Interviewer: What surface does the binder cover on this target, an HTH hxlR-type domain-containing protein?

The target sequence: MIPENEMTDQEALSQAETICRTLREDDDGVRREVLAHAGSRWSLGILHALGVYGTMRHAEIKRQMTGVTQRMLTKTLRSMERDGLVVRREFGEIPPRVEYELTPLGMGLLIRMSPIWTWVVENVEDFRKARRIFDSQDDKKPAWQIPPSTPLDSDASD

The starting design, a 66-residue minibinder: QSKEEEKLVIEFAKRLLKRLKKLKKEGKLAGHEGYRKLVAIFYRFQKYFKNPEIDKLAEKIKKVLE

Computed backbone of the complex, before any changes:
């Protein structure tokens, strides 16, 4: 029995559309790019390695990250440095020694991601059970290329 | 910011402690890789913050893992 005498329906829709557009717009991309680290295998691997072991050299980080190439690790470290999550220190030695460390922002991200990791660990057997159920139903289906896929058609930048 | 982060770490440690106690009671604690990694992260948080409540939780976790 709410407010027929308040805002018109057209005014309410206009405000909602303005708010939605404002939230979707990201003038310099900072919000999307910082959040992308939370979904990036390589950024999470770097957070974990530096979080657990502290200051590390490039090769040491690489050894903690199964499957990462040197080029991808360097690219990801530069991206995280640009976003203020990691600091790179170069010492004036010969040959040069370079080390990486989490900043307070990087530690803050690790702290906020840790509950999600805990939740995954707590439920790992439920996830495995779900996979077994799904896979047992697929035993009867032909292996196809995926038909038209909605996620591949989206403007998803992974 | 630091106080908010300390609160988040305390809640993380409390949940971790509860799960470790349950695993120990069920005889499933030894060799559990996922929880071992979470404990390692928590000890890094302990070093990062000077907080007596976090220190107490670390002692409780250490006792469960013994």
């Amino acid at each position: 029995m709410i407010p027929e005498n308040e805002m018109t329906d057209q005014e309410a829709l206009s405000q909602a559309e303005t708010i939605c557009r404002t939230l979707r717009e990201d003038d310099d991309g900072v919000r999307r790019e910082v959040l992308a680290h939370a979904g990036s295998r390589w950024s999470l691997g770097i957070l974990h390695a530096l979080g657990v072991y502290g200051t590390m050299r490039h090769a040491e980080i690489k050894r903690q990250m199964t499957g990462v190439t040197q080029r991808m690790l360097t690219k990801t470290l530069r991206s995280m440095e640009r976003d203020g999550l990691v600091v790179r220190r170069e010492f004036g030695e010969i040959p040069p020694r370079v080390e990486y460390e989490l900043t307070p922002l990087g530690m803050g991200l690790l702290i906020r991601m840790s509950p999600i990791w805990t939740w995954v660990v707590e439920n790992v057997e439920d996830f495995r059970k779900a996979r077994r159920i799904f896979d047992s139903q697929d035993d009867k289906k032909p292996a196809w290329q995926i038909p038209p896929s909605t996620p591949l058609d989206s403007d998803a930048s992974d | 910011q630091s106080k908010e982060e300390e609160k988040l770490v305390i809640e993380f440690a409390k949940r971790l402690l509860k799960r470790l106690k349950k695993l120990k009671k069920e005889g499933k604690l030894a060799g559990h890789e996922g929880y071992r990694k979470l404990v390692a992260i928590f000890y890094r948080f302990q070093k990062y913050f000077k907080n007596p409540e976090i220190d107490k939780l670390a002692e409780k976790i250490k006792k469960v893992l013994e």

Designer: Two binder helices cover a helical surface running from the target's hydrophobic Met107, Leu110 and Ile111, past Ser114 and Thr118, to Val121 and Glu122, with His48 and Gly51 alongside. All structures and binding outcomes here are computed, not measured. Each variant builds on the current lead, and only improvements carry forward.

Interviewer: Binder Ala13, in helix 1, has no lasting target contact. With p.Ala13Gly, would the complex be more or less stable?

Designer: About equally stable, as predicted. Gly13 makes no lasting contact either, which probably explains it, although helix 2 picks up contacts.

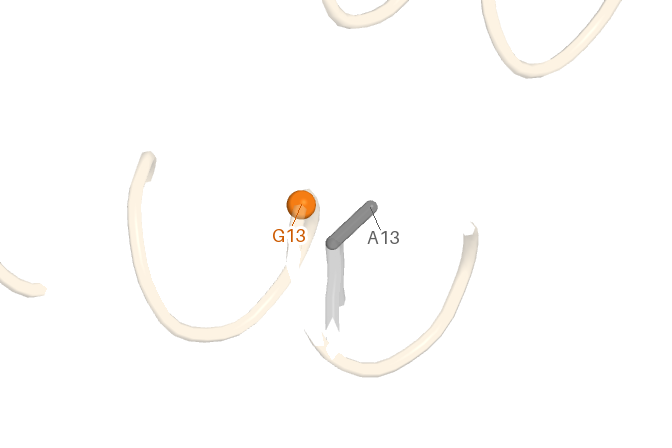
The p.Ala13Gly site, old side chain gray and new orange, with no target residue (blue in other close-ups) near enough to draw. Each close-up shows one of several predicted models, with close polar atoms joined by dashes; the discussion ignores those that don't recur across predictions.

Interviewer: In helix 2, Leu38 rests against target Trp117, Thr118 and Val121, and Phe45 against Met107, Leu110, Ile111 and Ser114. Gain, loss or no change from p.Leu38Ala/p.Phe45Ala?

Designer: A large predicted loss, with no reliable placement of the binder. The alanines probably leave hydrophobic surface uncovered, but neither can be blamed alone.

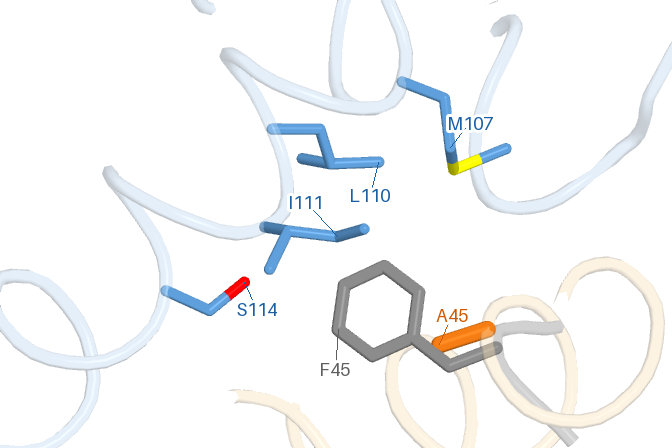
The p.Phe45Ala substitution, overlaid on the earlier pose, with target Met107, Leu110, Ile111 and Ser114.

Interviewer: Arg15, in helix 1, forms a salt bridge with target Glu122. Does p.Arg15Glu hurt or help binding?

Designer: Neither, in the prediction. Glu15 faces a like charge, but binder Arg19 now bridges to Glu122. The original bridge seems dispensable.

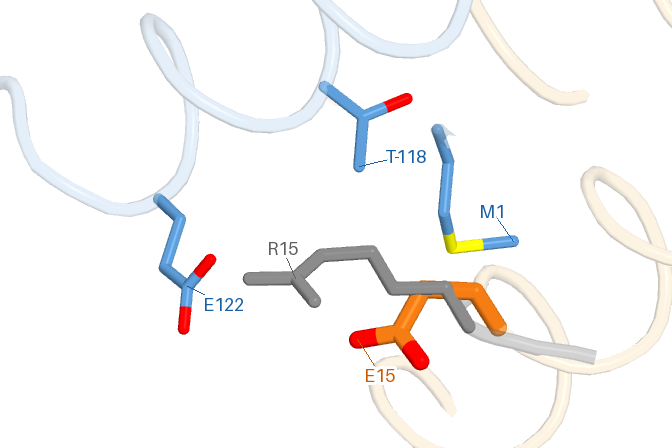
The p.Arg15Glu site with target Thr118 and Glu122.

Interviewer: Phe49, in a binder loop, touches target Ile111. Where does p.Phe49Leu stand against the current lead?

Designer: Level in predicted binding. Leu49 loses that contact while helix 2 gains others, suggesting this ring is not essential.

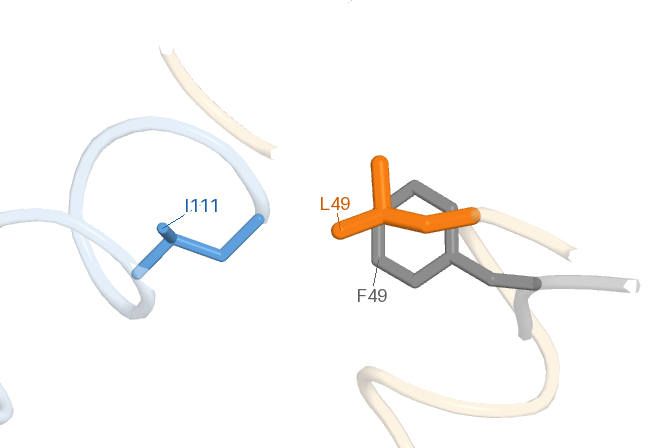
The p.Phe49Leu site with target Ile111.

Interviewer: Loop residue His32 grazes target Val121, and Lys37 in helix 2 grazes target His48. Would p.His32Val/p.Lys37Phe make the complex more or less stable?

Designer: About equally stable, as modelled. Neither new residue settles against the target, and binder Ile41 loses target Trp117. Hydrophobic groups at these edges apparently add little.

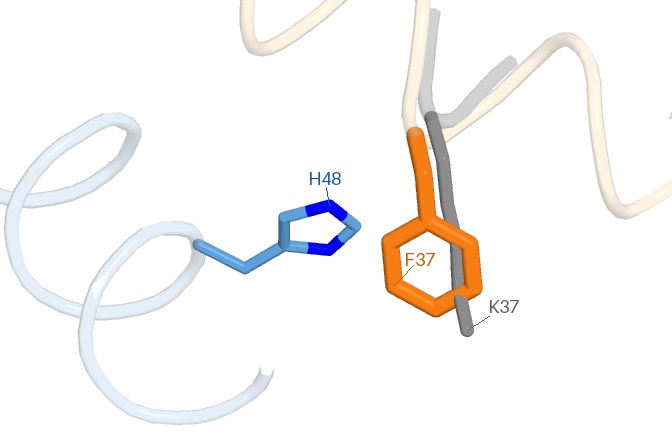
The p.Lys37Phe site with target His48.

Interviewer: In helix 1, Phe12 lies against target Ser114, and Arg19 against Glu122. Gain, loss or no change from p.Phe12Asp/p.Arg19Leu?

Designer: A large predicted gain, making this the current lead. Asp12 hydrogen-bonds to target Ser114 and Thr118 and touches Pro115, while Leu19 meets Val121 and Glu122. Binder Ala40 and Ile41 gain contacts, and Tyr35 loses its own. A carboxylate plausibly suits those hydroxyls better than a phenyl ring, though leucine's packing may also contribute.

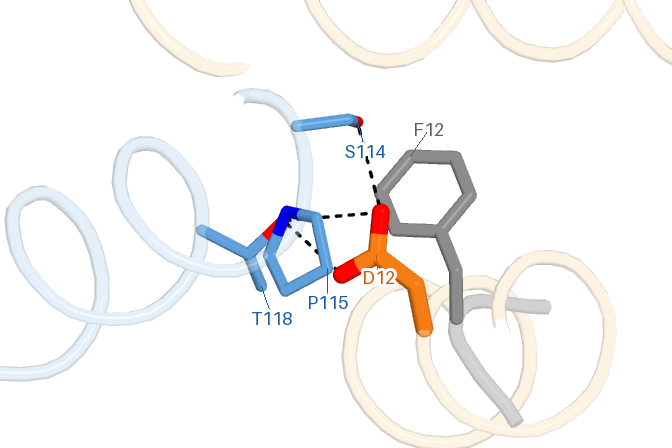
The p.Phe12Asp site with target Ser114, Pro115 and Thr118.

Interviewer: Does p.Asp12Glu, lengthening the side chain bonded to both hydroxyls, hurt or help?

Designer: It hurts predicted binding. Glu12 keeps the hydrogen bond to target Thr118 but merely touches Ser114 and Pro115. The extra methylene probably spoils the geometry, and Asp12 stays.

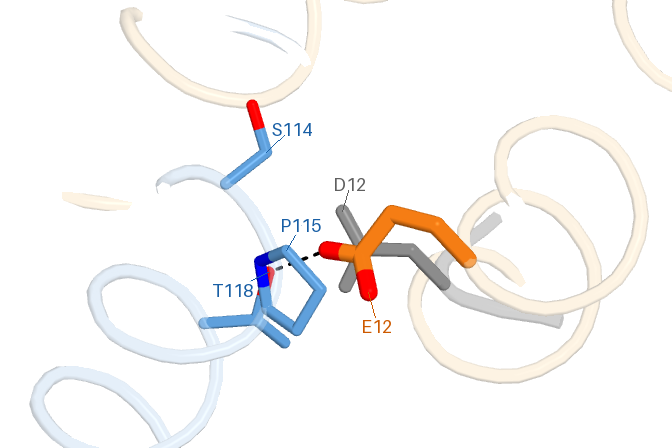
The p.Asp12Glu site with target Ser114, Pro115 and Thr118.

Interviewer: Leu8, in helix 1, now touches target Ile111. Where does p.Leu8Ile stand?

Designer: Ahead in predicted binding, so it becomes the current lead. Ile8 keeps target Ile111 and adds Pro115. Branching nearer the backbone seems to fit this nonpolar patch better.

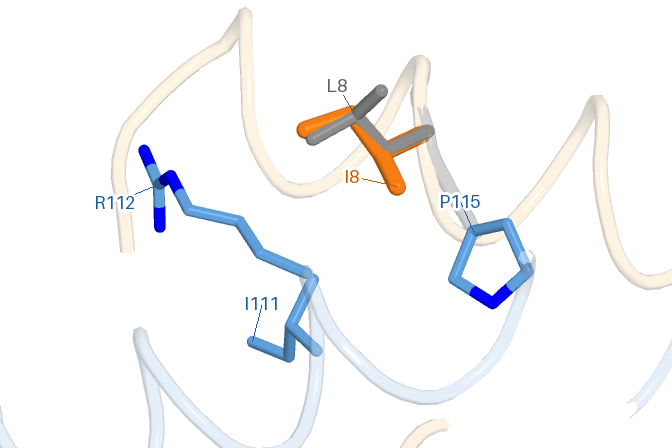
The p.Leu8Ile site with target Ile111, Arg112 and Pro115.

Interviewer: Ile8 holds that patch, and Leu38 covers target Trp117, Thr118 and Val121. Is the complex more or less stable with p.Ile8Trp/p.Leu38Tyr?

Designer: Far less stable, by prediction, and no trustworthy bound arrangement emerges. Either large ring, or both, may crowd the interface.

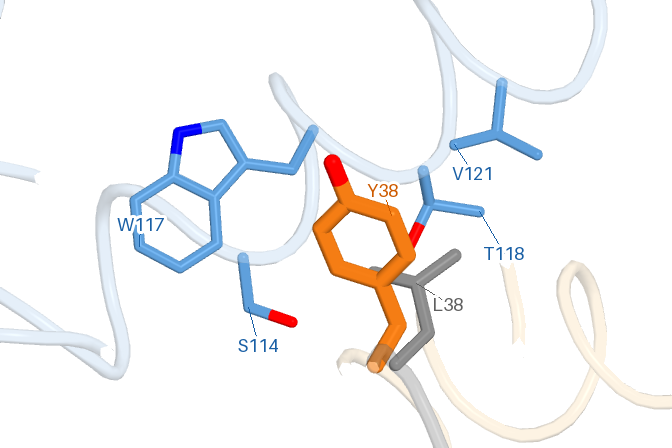
The p.Leu38Tyr site with target Ser114, Trp117, Thr118 and Val121.

Interviewer: Arg15 still pairs with target Glu122, and Ala40 in helix 2 touches target Val52. Gain, loss or no change from p.Arg15Glu/p.Ala40Lys?

Designer: No predicted change. Lys40 keeps the Val52 contact, and Glu15 again sits near Glu122. With no binder Arg19 to compensate this time, that salt bridge looks unimportant.

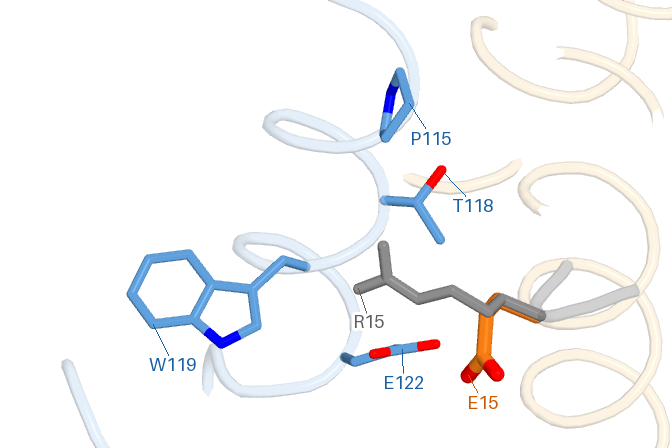
The p.Arg15Glu site with target Pro115, Thr118, Trp119 and Glu122.

Interviewer: Ala40 touches target Val52, while Arg44, a turn along, hydrogen-bonds to target Gly51's backbone. Does p.Ala40Phe/p.Arg44Trp hurt or help?

Designer: It hurts computed binding. Phe40 shifts to target His48, while Trp44 keeps the backbone bond and adds target Val52, Leu102 and Met107. These broader contacts don't explain the loss.

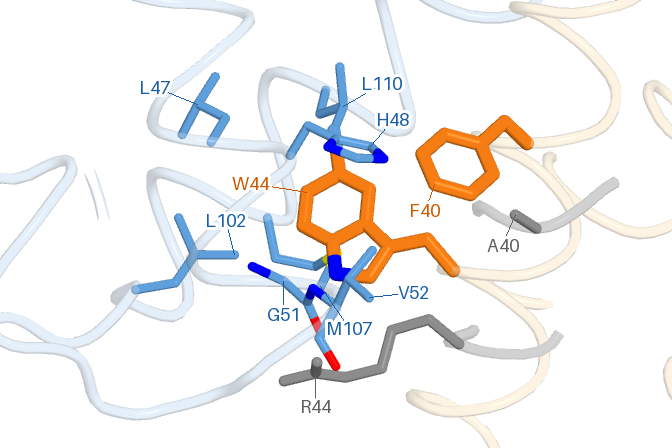
The p.Ala40Phe/p.Arg44Trp sites with target His48, Gly51, Val52, Leu102 and Met107.

Interviewer: Glu5, in helix 1, touches target Ile111 and forms a salt bridge with Arg112, and Arg44 still bonds to target Gly51. Where does p.Glu5Asp/p.Arg44Ala stand?

Designer: Ahead in the prediction, and both carry forward. Asp5 keeps the bridge and the Ile111 contact, while Ala44 only brushes target Gly51 and Val52. Binder Ile8 reaches Arg112, and Asp12 adds hydrogen bonding to target Ser114. Shorter side chains may seat the binder better, but their effects aren't separated.

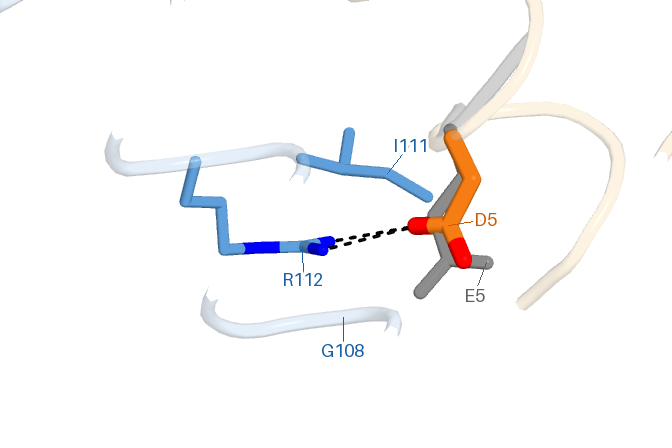
The p.Glu5Asp site with target Gly108, Ile111 and Arg112.

Interviewer: In helix 2, Ala40 meets target Val52, and Phe42 has no consistent target contact. Would p.Ala40Pro/p.Phe42His make the complex more or less stable?

Designer: More stable, as modelled, so this becomes the current lead. Pro40 keeps Val52, His42 skims target Ser114, and binder Lys37 gains a backbone hydrogen bond to target His48. Proline restricts the backbone and might adjust the helix, though either substitution could be responsible.

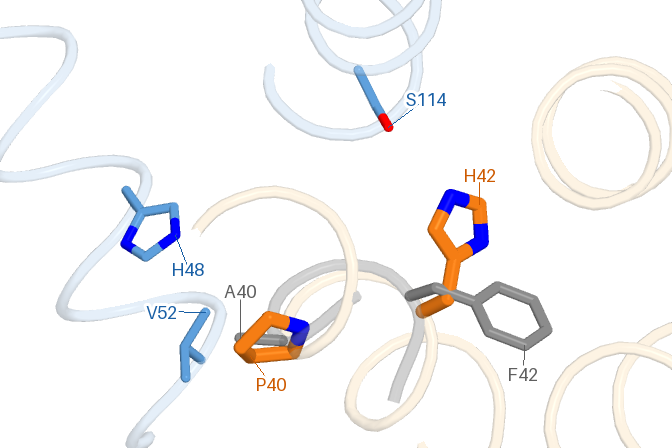
The p.Ala40Pro/p.Phe42His sites with target His48, Val52 and Ser114.

Interviewer: Asp12 bonds to target Ser114 and Thr118, and Arg15 pairs with Glu122. Gain, loss or no change from p.Asp12Tyr/p.Arg15Lys?

Designer: A large predicted loss. Tyr12 lies against target Ser114, Pro115 and Thr118 without hydrogen bonds, while Lys15 keeps the bridge. Since position 15 tolerates even charge reversal, losing aspartate is the likelier cause.

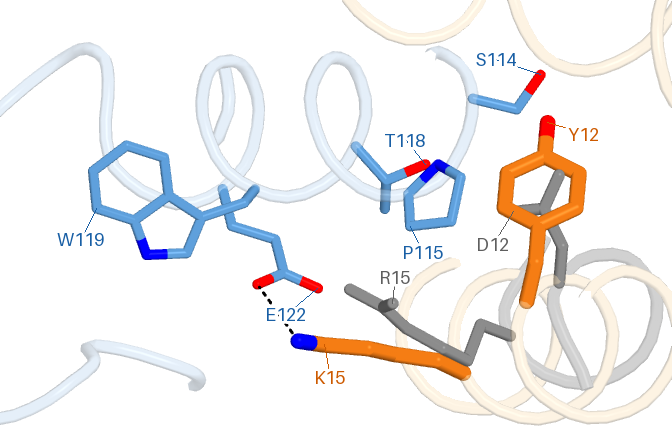
The p.Asp12Tyr/p.Arg15Lys sites with target Ser114, Pro115, Thr118 and Glu122.

Interviewer: Phe45 covers target Met107, Leu110, Ile111 and Ser114. Does p.Phe45His hurt or help?

Designer: Neither, by prediction, so Phe45 stays. His45 only grazes Met107 and Ile111, and binder Ile8 and Ile41 lose some packing. The contacts don't account for this tolerance.

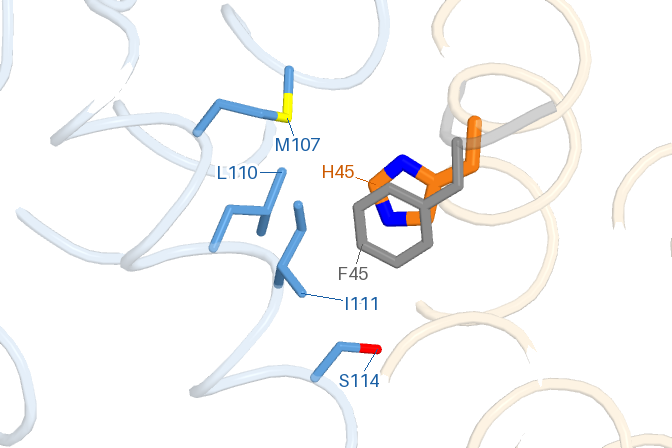
The p.Phe45His site with target Met107, Leu110, Ile111 and Ser114.

Interviewer: Ile8 touches target Ile111, Arg112 and Pro115, and Phe45 covers the same patch as before. Where does p.Ile8Asp/p.Phe45Ile stand?

Designer: Far behind the current lead in predicted binding. Asp8 loses steady contact, and Ile45 retains only target Leu110 and Ile111. Binder His42 gains a hydrogen bond to Ser114, but those from Asp12 to target Thr118 and Lys37 to target His48 disappear. A charge probably suits position 8's nonpolar patch poorly, though Ile45 may share the blame.

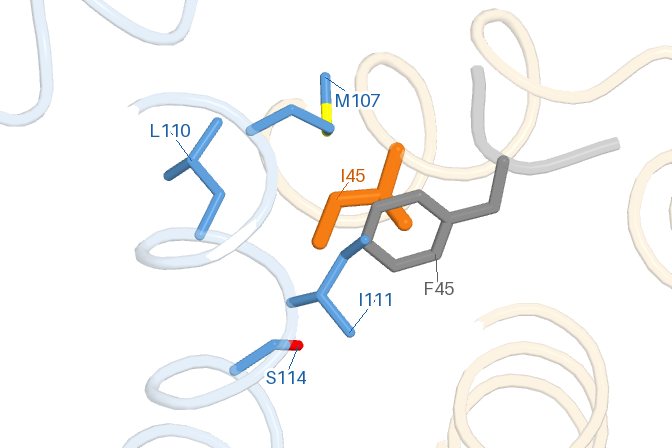
The p.Phe45Ile site with target Met107, Leu110, Ile111 and Ser114.

Interviewer: Which design is best overall?

Designer: The one carrying p.Glu5Asp/p.Leu8Ile/p.Phe12Asp/p.Arg19Leu/p.Ala40Pro/p.Phe42His/p.Arg44Ala. Its interface is confidently modelled, and its predicted binding is far better than the starting design's.

Its sequence: QSKEDEKIVIEDAKRLLKLLKKLKKEGKLAGHEGYRKLVPIHYAFQKYFKNPEIDKLAEKIKKVLE

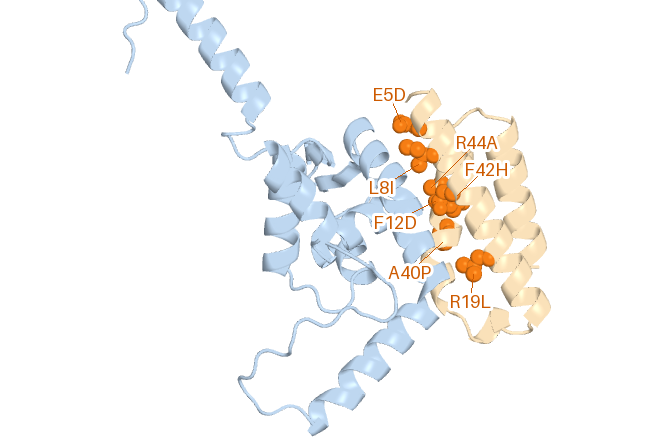
The whole final complex, target pale blue and binder pale orange, with side chains differing from the start as orange spheres.

Interviewer: What does this target want from a binder?

Designer: The predictions favor a short polar anchor amid hydrophobic packing. On helix 1, that means aspartate at 12 for target Ser114 and Thr118, and isoleucine at 8 for Ile111 and Pro115. On helix 2, Leu38, Ile41 and Phe45 cover the target's nonpolar surface, although histidine is tolerated at 45. Binder Asp5 opposite target Arg112, Leu19 opposite Val121, and Pro40, His42 and Ala44 are also favored, each only as part of a pair. The charge at 15 matters little.

The predictions disfavor longer or aromatic residues at 12. They also disfavor, as pairs, alanines at 38 and 45, large rings at 8 and 38 or at 40 and 44, and aspartate at 8 with isoleucine at 45.